# A nanobody against a Marinitoga response regulator

The target is a Marinitoga response regulator with a CheY-like receiver domain and an AraC-type DNA-binding domain; the sequence here may cover just one domain.

Target sequence: MPVTVLVVDDSKFDRIILKDMLENLGYMVVGEAENGKEAVKEYFKTMPDIVLMNLMMPVMNGIEAMTFILENDPSANIIVTSSSSEKKYVTEAIKNGAKDFLVIPIKEKKLIEAIENILSAK

Starting nanobody (VHH): EVQLVESGGGTVQPGGSLRLSCEVSGTSFSNFLRGWDRQAPGKQRELVATIFSNGTILYADSVKGRFAISRDKDKNTVYLEMNNLKPEDTAVYYCDVFLISRGSPQYYDSWGQGTQVTVSS

Backbone model:
Amino acid sequence: MPVTVLVVDDSKFDRIILKDMLENLGYMVVGEAENGKEAVKEYFKTMPDIVLMNLMMPVMNGIEAMTFILENDPSANIIVTSSSSEKKYVTEAIKNGAKDFLVIPIKEKKLIEAIENILSAK
Amino acid sequence: EVQLVESGGGTVQPGGSLRLSCEVSGTSFSNFLRGWDRQAPGKQRELVATIFSNGTILYADSVKGRFAISRDKDKNTVYLEMNNLKPEDTAVYYCDVFLISRGSPQYYDSWGQGTQVTVSS
């Protein structure tokens, strides 16, 4: 079974780019969401191996969504994505349980490394 | 056999108040989120308010400060207090339900039949 990924980002353009990259690398995108509420629903509907969760979204941000998901499934593997690498955002993501943090635009090599590190650590 | 019962809609003048309620029964699934969406004629359905099982609450910007979502102690009924109603709040309001079974991939994700809210001068 290929590694399954849920892509969460309020930017349709960024979701298209990331989905294409993931699929070309052999990952299976099993769902998409454009805000934190939809991300929570899609997570529990699809139970993905990996979540790529944009930090800043309207309605419900990535930290709020990640917090709810992890409270109800502590095994969730969430990689936070953001256009900003400022220390406060990275620190907040890790404090709230993110497994890794990737800066947009996401580089293919960095994406592979993040996913493989998470799955090999089991 | 999940059953949704929405009530509390009606017609009010601008500035008026209504309280919507939505009761969910017939299930052993856990409530993950409950809330309200609305759809005005010719418009897309939009989020109004959502309450998560951990107490997190979301509101649409257009209703913040005017609407308040809550639930009873038994968590089988969710309420929407709508104050200072405006003509643009006129819509069919749908109870929004997402339930899951812990330890299994089973879920229930649905909307009710809807209740009409009309705000007219």

The site on the target combines helical residues K37, V40, K41, F44, K45, E64, F68, E71 and N72 with loop residues M47, V59 and M60. Numbering runs sequentially along each chain and follows no antibody scheme.

All structures and binding effects described here come from computation, with nothing measured. Each trial makes substitutions in the baseline, the best nanobody so far, and is compared with it.

## The CDR3 loop

Trial 1: What do R102->N and Y107->I do together? In the binder's CDR3, R102 grazes target N72, and Y107 rests against target K45.

Result: The pair is predicted to be very harmful. No reliable pose emerges, so any new contacts are unknown. Isoleucine may cover the lysine's hydrocarbon stem less well than a flat ring does.

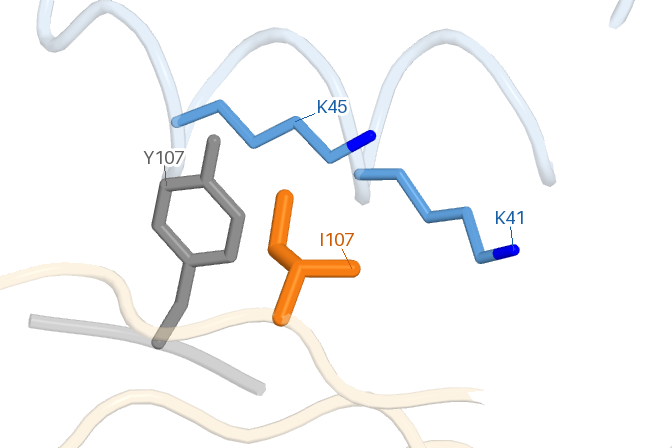
Y107->I, overlaid on the earlier pose near target K41 and K45, with the old side chain gray, the new one orange and target residues blue. Dashes in these pictures mark polar contacts in a single prediction; some don't hold up in repeat predictions, and the text doesn't count them.

Trial 2: What if R102->N is paired with Y107->W, placing a larger ring at the position that meets target K45?

Result: This also comes out far behind in the prediction, again without a dependable pose. The shared loss of R102 could explain both trials, but so could a specific need for tyrosine at 107.

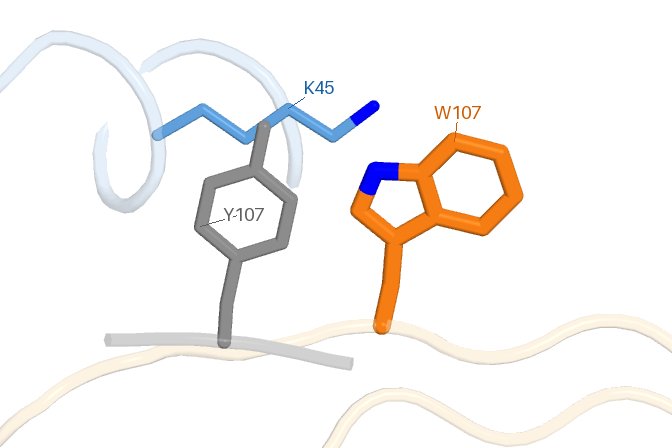
Y107->W, overlaid on the earlier pose beside target K45.

## CDR1 and CDR2 around target M60 and F68

Trial 3: How do F32->W and T56->Y fare? F32 in CDR1 lies against target F44, F68 and N72, while T56 in CDR2 has no lasting contact.

Result: The pair comes out ahead in the prediction and joins the baseline. Y56 reaches target M60 and E64, while W32 only brushes target F68. Binder L33 shifts from target K37 to V40, binder I100 gains target F68, and binder F52 loses target V40. The surface newly covered by tyrosine plausibly supplies the benefit, though neither substitution is tested alone.

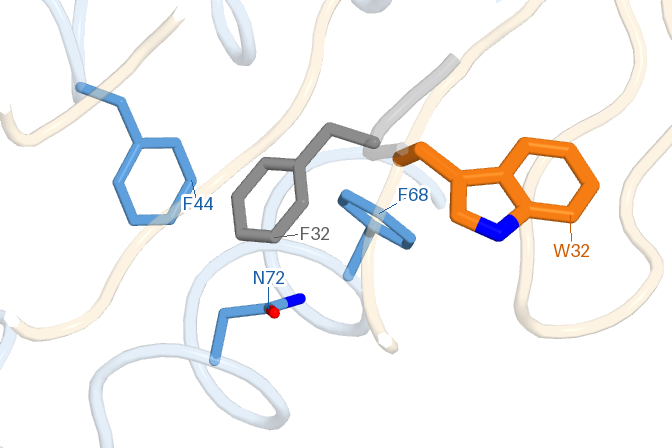
F32->W with target F44, F68 and N72.

Trial 4: What follows from L58->D in CDR2, where the leucine touches target K37, V59 and M60?

Result: The substitution is predicted to be strongly harmful. D58 sits close to the like charge of target E64. Despite some new contacts elsewhere, binder T50 loses its hydrogen bond to target K37, and binder Y56 leaves target M60. Repulsion and lost nonpolar packing probably both contribute.

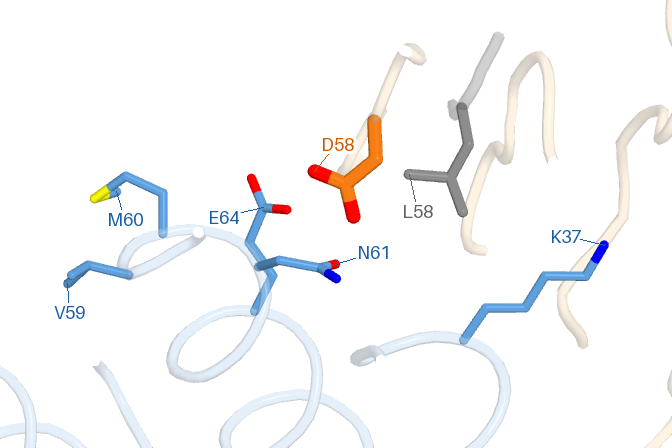
L58->D with target K37, V59, M60, N61 and E64.

Trial 5: What about N31->S and L33->I in CDR1? N31 leans on target N72 and hydrogen-bonds to it, and L33 contacts target V40.

Result: The pair is predicted to be helpful, and both are carried forward. The smaller S31 keeps the hydrogen bond, while I33 touches target F68 as well as V40. Isoleucine's branching may suit this nonpolar patch, although serine could share the credit.

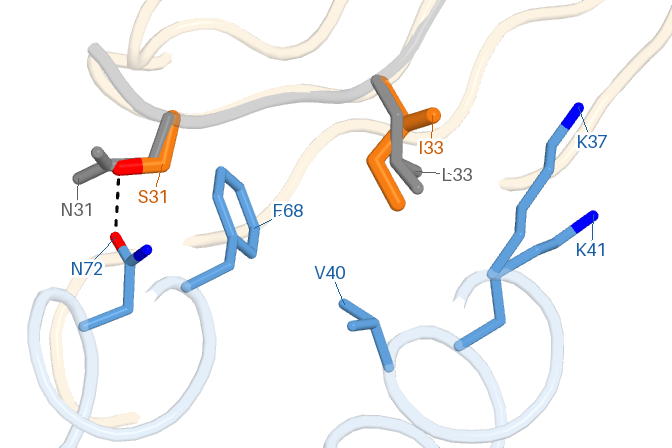
L33->I and N31->S with target K37, V40, K41, F68 and N72.

## The nonpolar surfaces of CDR2 and CDR3

Trial 6: What happens with Y56->Q and P105->F? Y56 lies on target M60 and E64, here also hydrogen-bonding to E64, and P105 in CDR3 touches target M47.

Result: In the prediction, the variant comes out far behind and cannot be placed with confidence. Glutamine lacks tyrosine's broad face, and replacing proline may loosen CDR3; either could be responsible.

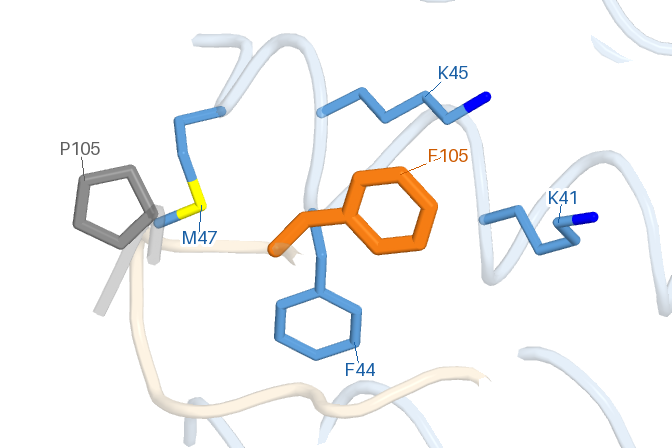
P105->F, overlaid on the earlier pose near target K41, F44, K45 and M47.

Trial 7: How does the binder respond to L58->I and F98->Q? L58 meets target V59 and M60, while F98 in CDR3 sits against target K41, F44 and K45.

Result: Together they are predicted to be very harmful, leaving no trustworthy pose. Polar glutamine seems a poor substitute for a ring lying among lysine stems and another ring, but the subtler change at 58 may matter too.

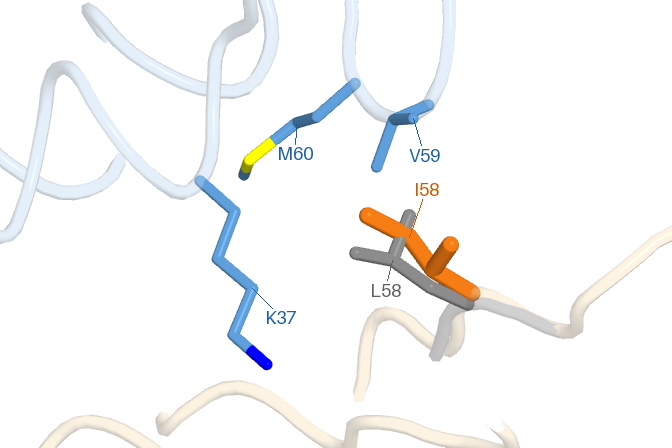
L58->I, overlaid on the earlier pose near target K37, V59 and M60.

Trial 8: What comes of Y56->R and F98->L? These replace the ring on target M60 and E64 and the ring on target K41, F44 and K45, respectively.

Result: The design comes out far behind in the prediction, and its pose is uncertain. Arginine could in principle pair with target E64, and leucine remains nonpolar, so ring shape may matter at one or both positions.

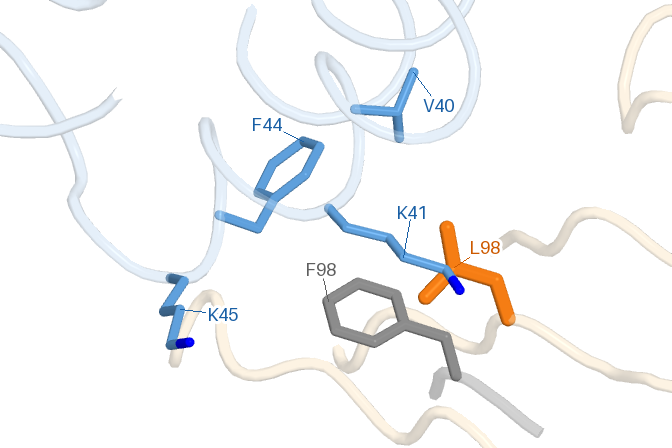
F98->L with target V40, K41, F44 and K45.

Trial 9: And F52->D with Y107->V? F52 in CDR2 contacts target K37, M60 and F68, and Y107 covers target K45.

Result: This combination is predicted to be severely harmful, with no convincing arrangement of the complex. Burying aspartate against methionine and phenylalanine is probably costly even with a lysine nearby, and valine may be too short to reach target K45.

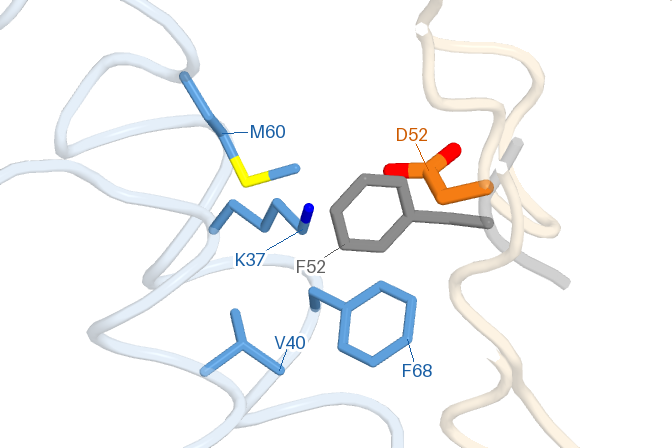
F52->D with target K37, V40, M60 and F68.

Trial 10: What is the effect of S31->N, a return to the starting residue, alongside Y56->V? S31 hydrogen-bonds to target N72; Y56 covers target M60 and hydrogen-bonds to target E64.

Result: The prediction puts the pair far behind. N31 keeps the bond to N72, and binder D37 gains a salt bridge with target K37, but V56 only skims M60 and E64. Valine's short reach is the likelier cause.

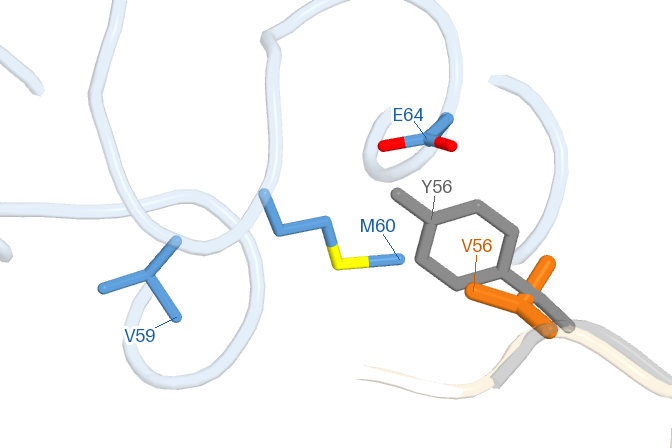
Y56->V with target V59, M60 and E64.

Trial 11: Where do F52->E and D109->Y lead? F52 rests on target K37, M60 and F68, while D109 in CDR3 forms salt bridges with target K41 and K45.

Result: They are predicted to be highly harmful, and no pose is well supported. As in trial 9, an acid at 52 probably suits the nonpolar patch badly. Tyrosine at 109 also removes the charge that pairs with those lysines.

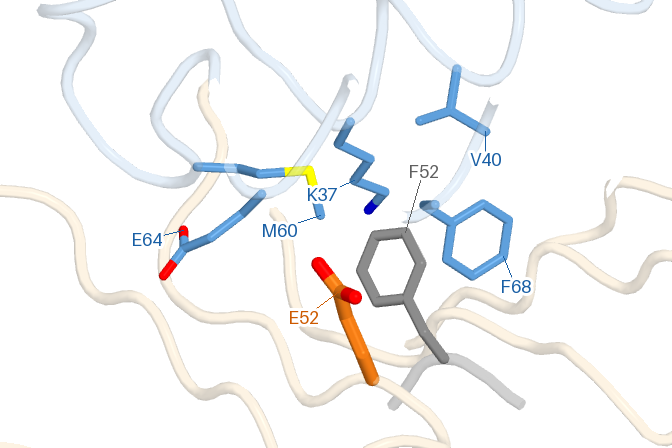
F52->E with target K37, V40, M60, E64 and F68.

Trial 12: What do L58->P and I100->E change? L58 lies on target V59 and M60, and I100 in CDR3 on target F44 and F68.

Result: This variant comes out a long way behind in the prediction. P58 retains only V59, and E100 finds no stable partner. Binder W32 settles onto target F44, F68 and N72, but binder S31 and T50 lose their hydrogen bonds. Glutamate is probably ill suited to the aromatic patch, and proline may strain CDR2.

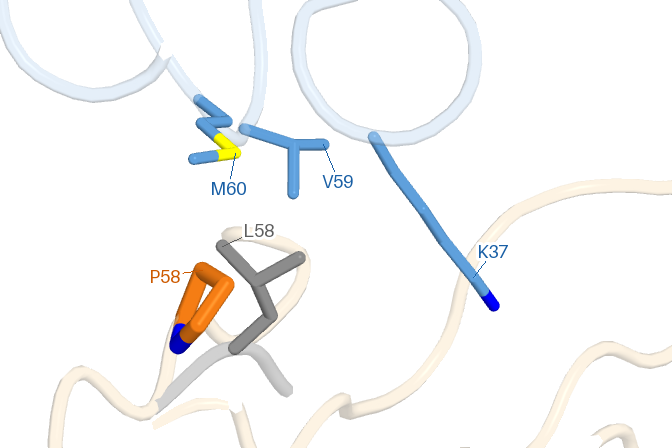
L58->P with target K37, V59 and M60.

## Around target K37

Trial 13: Does D96->E make a difference? In the current baseline, this CDR3 aspartate forms a salt bridge with target K37.

Result: The substitution is predicted to be helpful and enters the baseline. E96 bridges to target K37 and K41, a pairing that D96 also makes in the starting design. The extra methylene probably lets the same charge reach these lysines more comfortably.

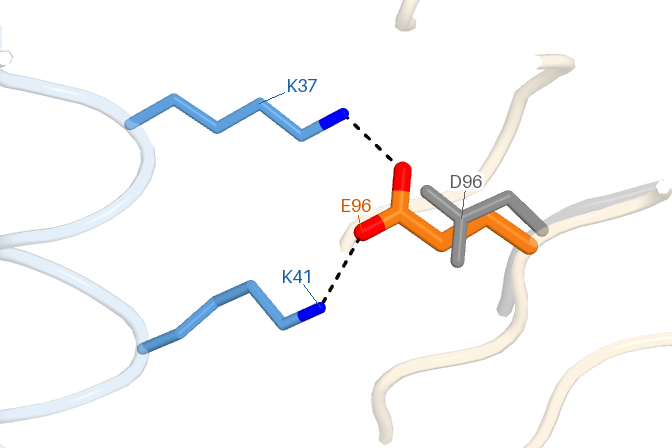
D96->E with target K37 and K41.

Trial 14: How about I33->Y and Y56->M? In this baseline I33 touches target V40, and Y56 touches target M60 and E64.

Result: The pair comes out far behind in the prediction. Both new residues keep those partners, with Y33 adding target K37 and M56 adding target F68, while binder F52 loses target K37. The contacts do not clearly explain the outcome, though the bulk of Y33 may disturb its neighbours.

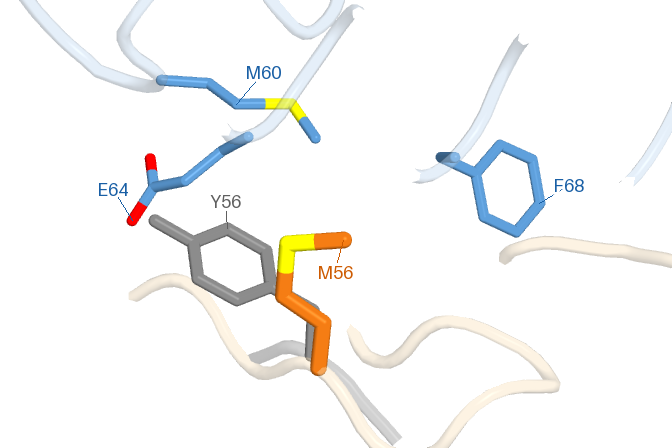
Y56->M with target M60, E64 and F68.

Trial 15: What does T50->P do in CDR2, where threonine lies against target K37 and hydrogen-bonds to it?

Result: It is predicted to be very harmful. P50 makes no consistent contact, binder F52 and Y56 lose target M60, and binder L58 loses target V59. A new salt bridge from binder D37 to target K37 does not compensate. Proline lacks the hydroxyl and probably also distorts CDR2.

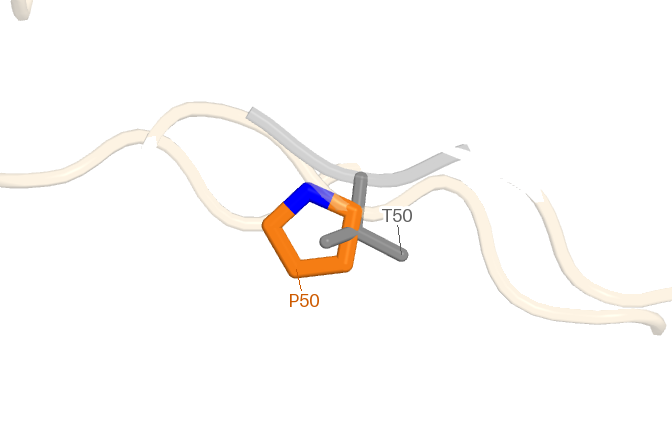
T50->P, with the old binder overlaid on the new pose and no target residue near enough to draw.

## The whole interface

The best design is the baseline from trial 13, carrying N31->S, F32->W, L33->I, T56->Y and D96->E. It comes out far ahead of the start in the prediction, with a confidently modelled interface.

Final sequence: EVQLVESGGGTVQPGGSLRLSCEVSGTSFSSWIRGWDRQAPGKQRELVATIFSNGYILYADSVKGRFAISRDKDKNTVYLEMNNLKPEDTAVYYCEVFLISRGSPQYYDSWGQGTQVTVSS

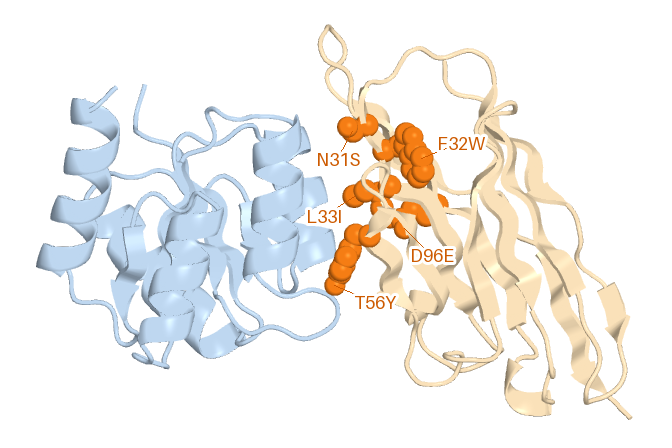
The final complex, with the target pale blue, the binder pale orange and side chains that differ from the start as orange spheres.

The predictions favor nonpolar side chains over the target's V40, F44, V59, M60 and F68. The binder supplies rings at F52, Y56 and F98, and aliphatic chains at I33, L58 and I100. Much of this evidence comes from paired substitutions, so individual needs remain inferences.

For the target's K37, K41 and K45, the predictions favor acids at binder positions 96 and 109, with glutamate preferred at 96, and binder Y107 lying along K45. The binder's small polar S31, T50 and N54 provide hydrogen bonds to target N72, K37 and E71, respectively.

The predictions argue most directly against aspartate at binder position 58 and proline at 50. Paired trials also discourage acids at 52 and 100, and replacing Y56, F98 or Y107. Negative charge appears useful where it meets the target's lysines, and costly where it faces nonpolar surface or target E64.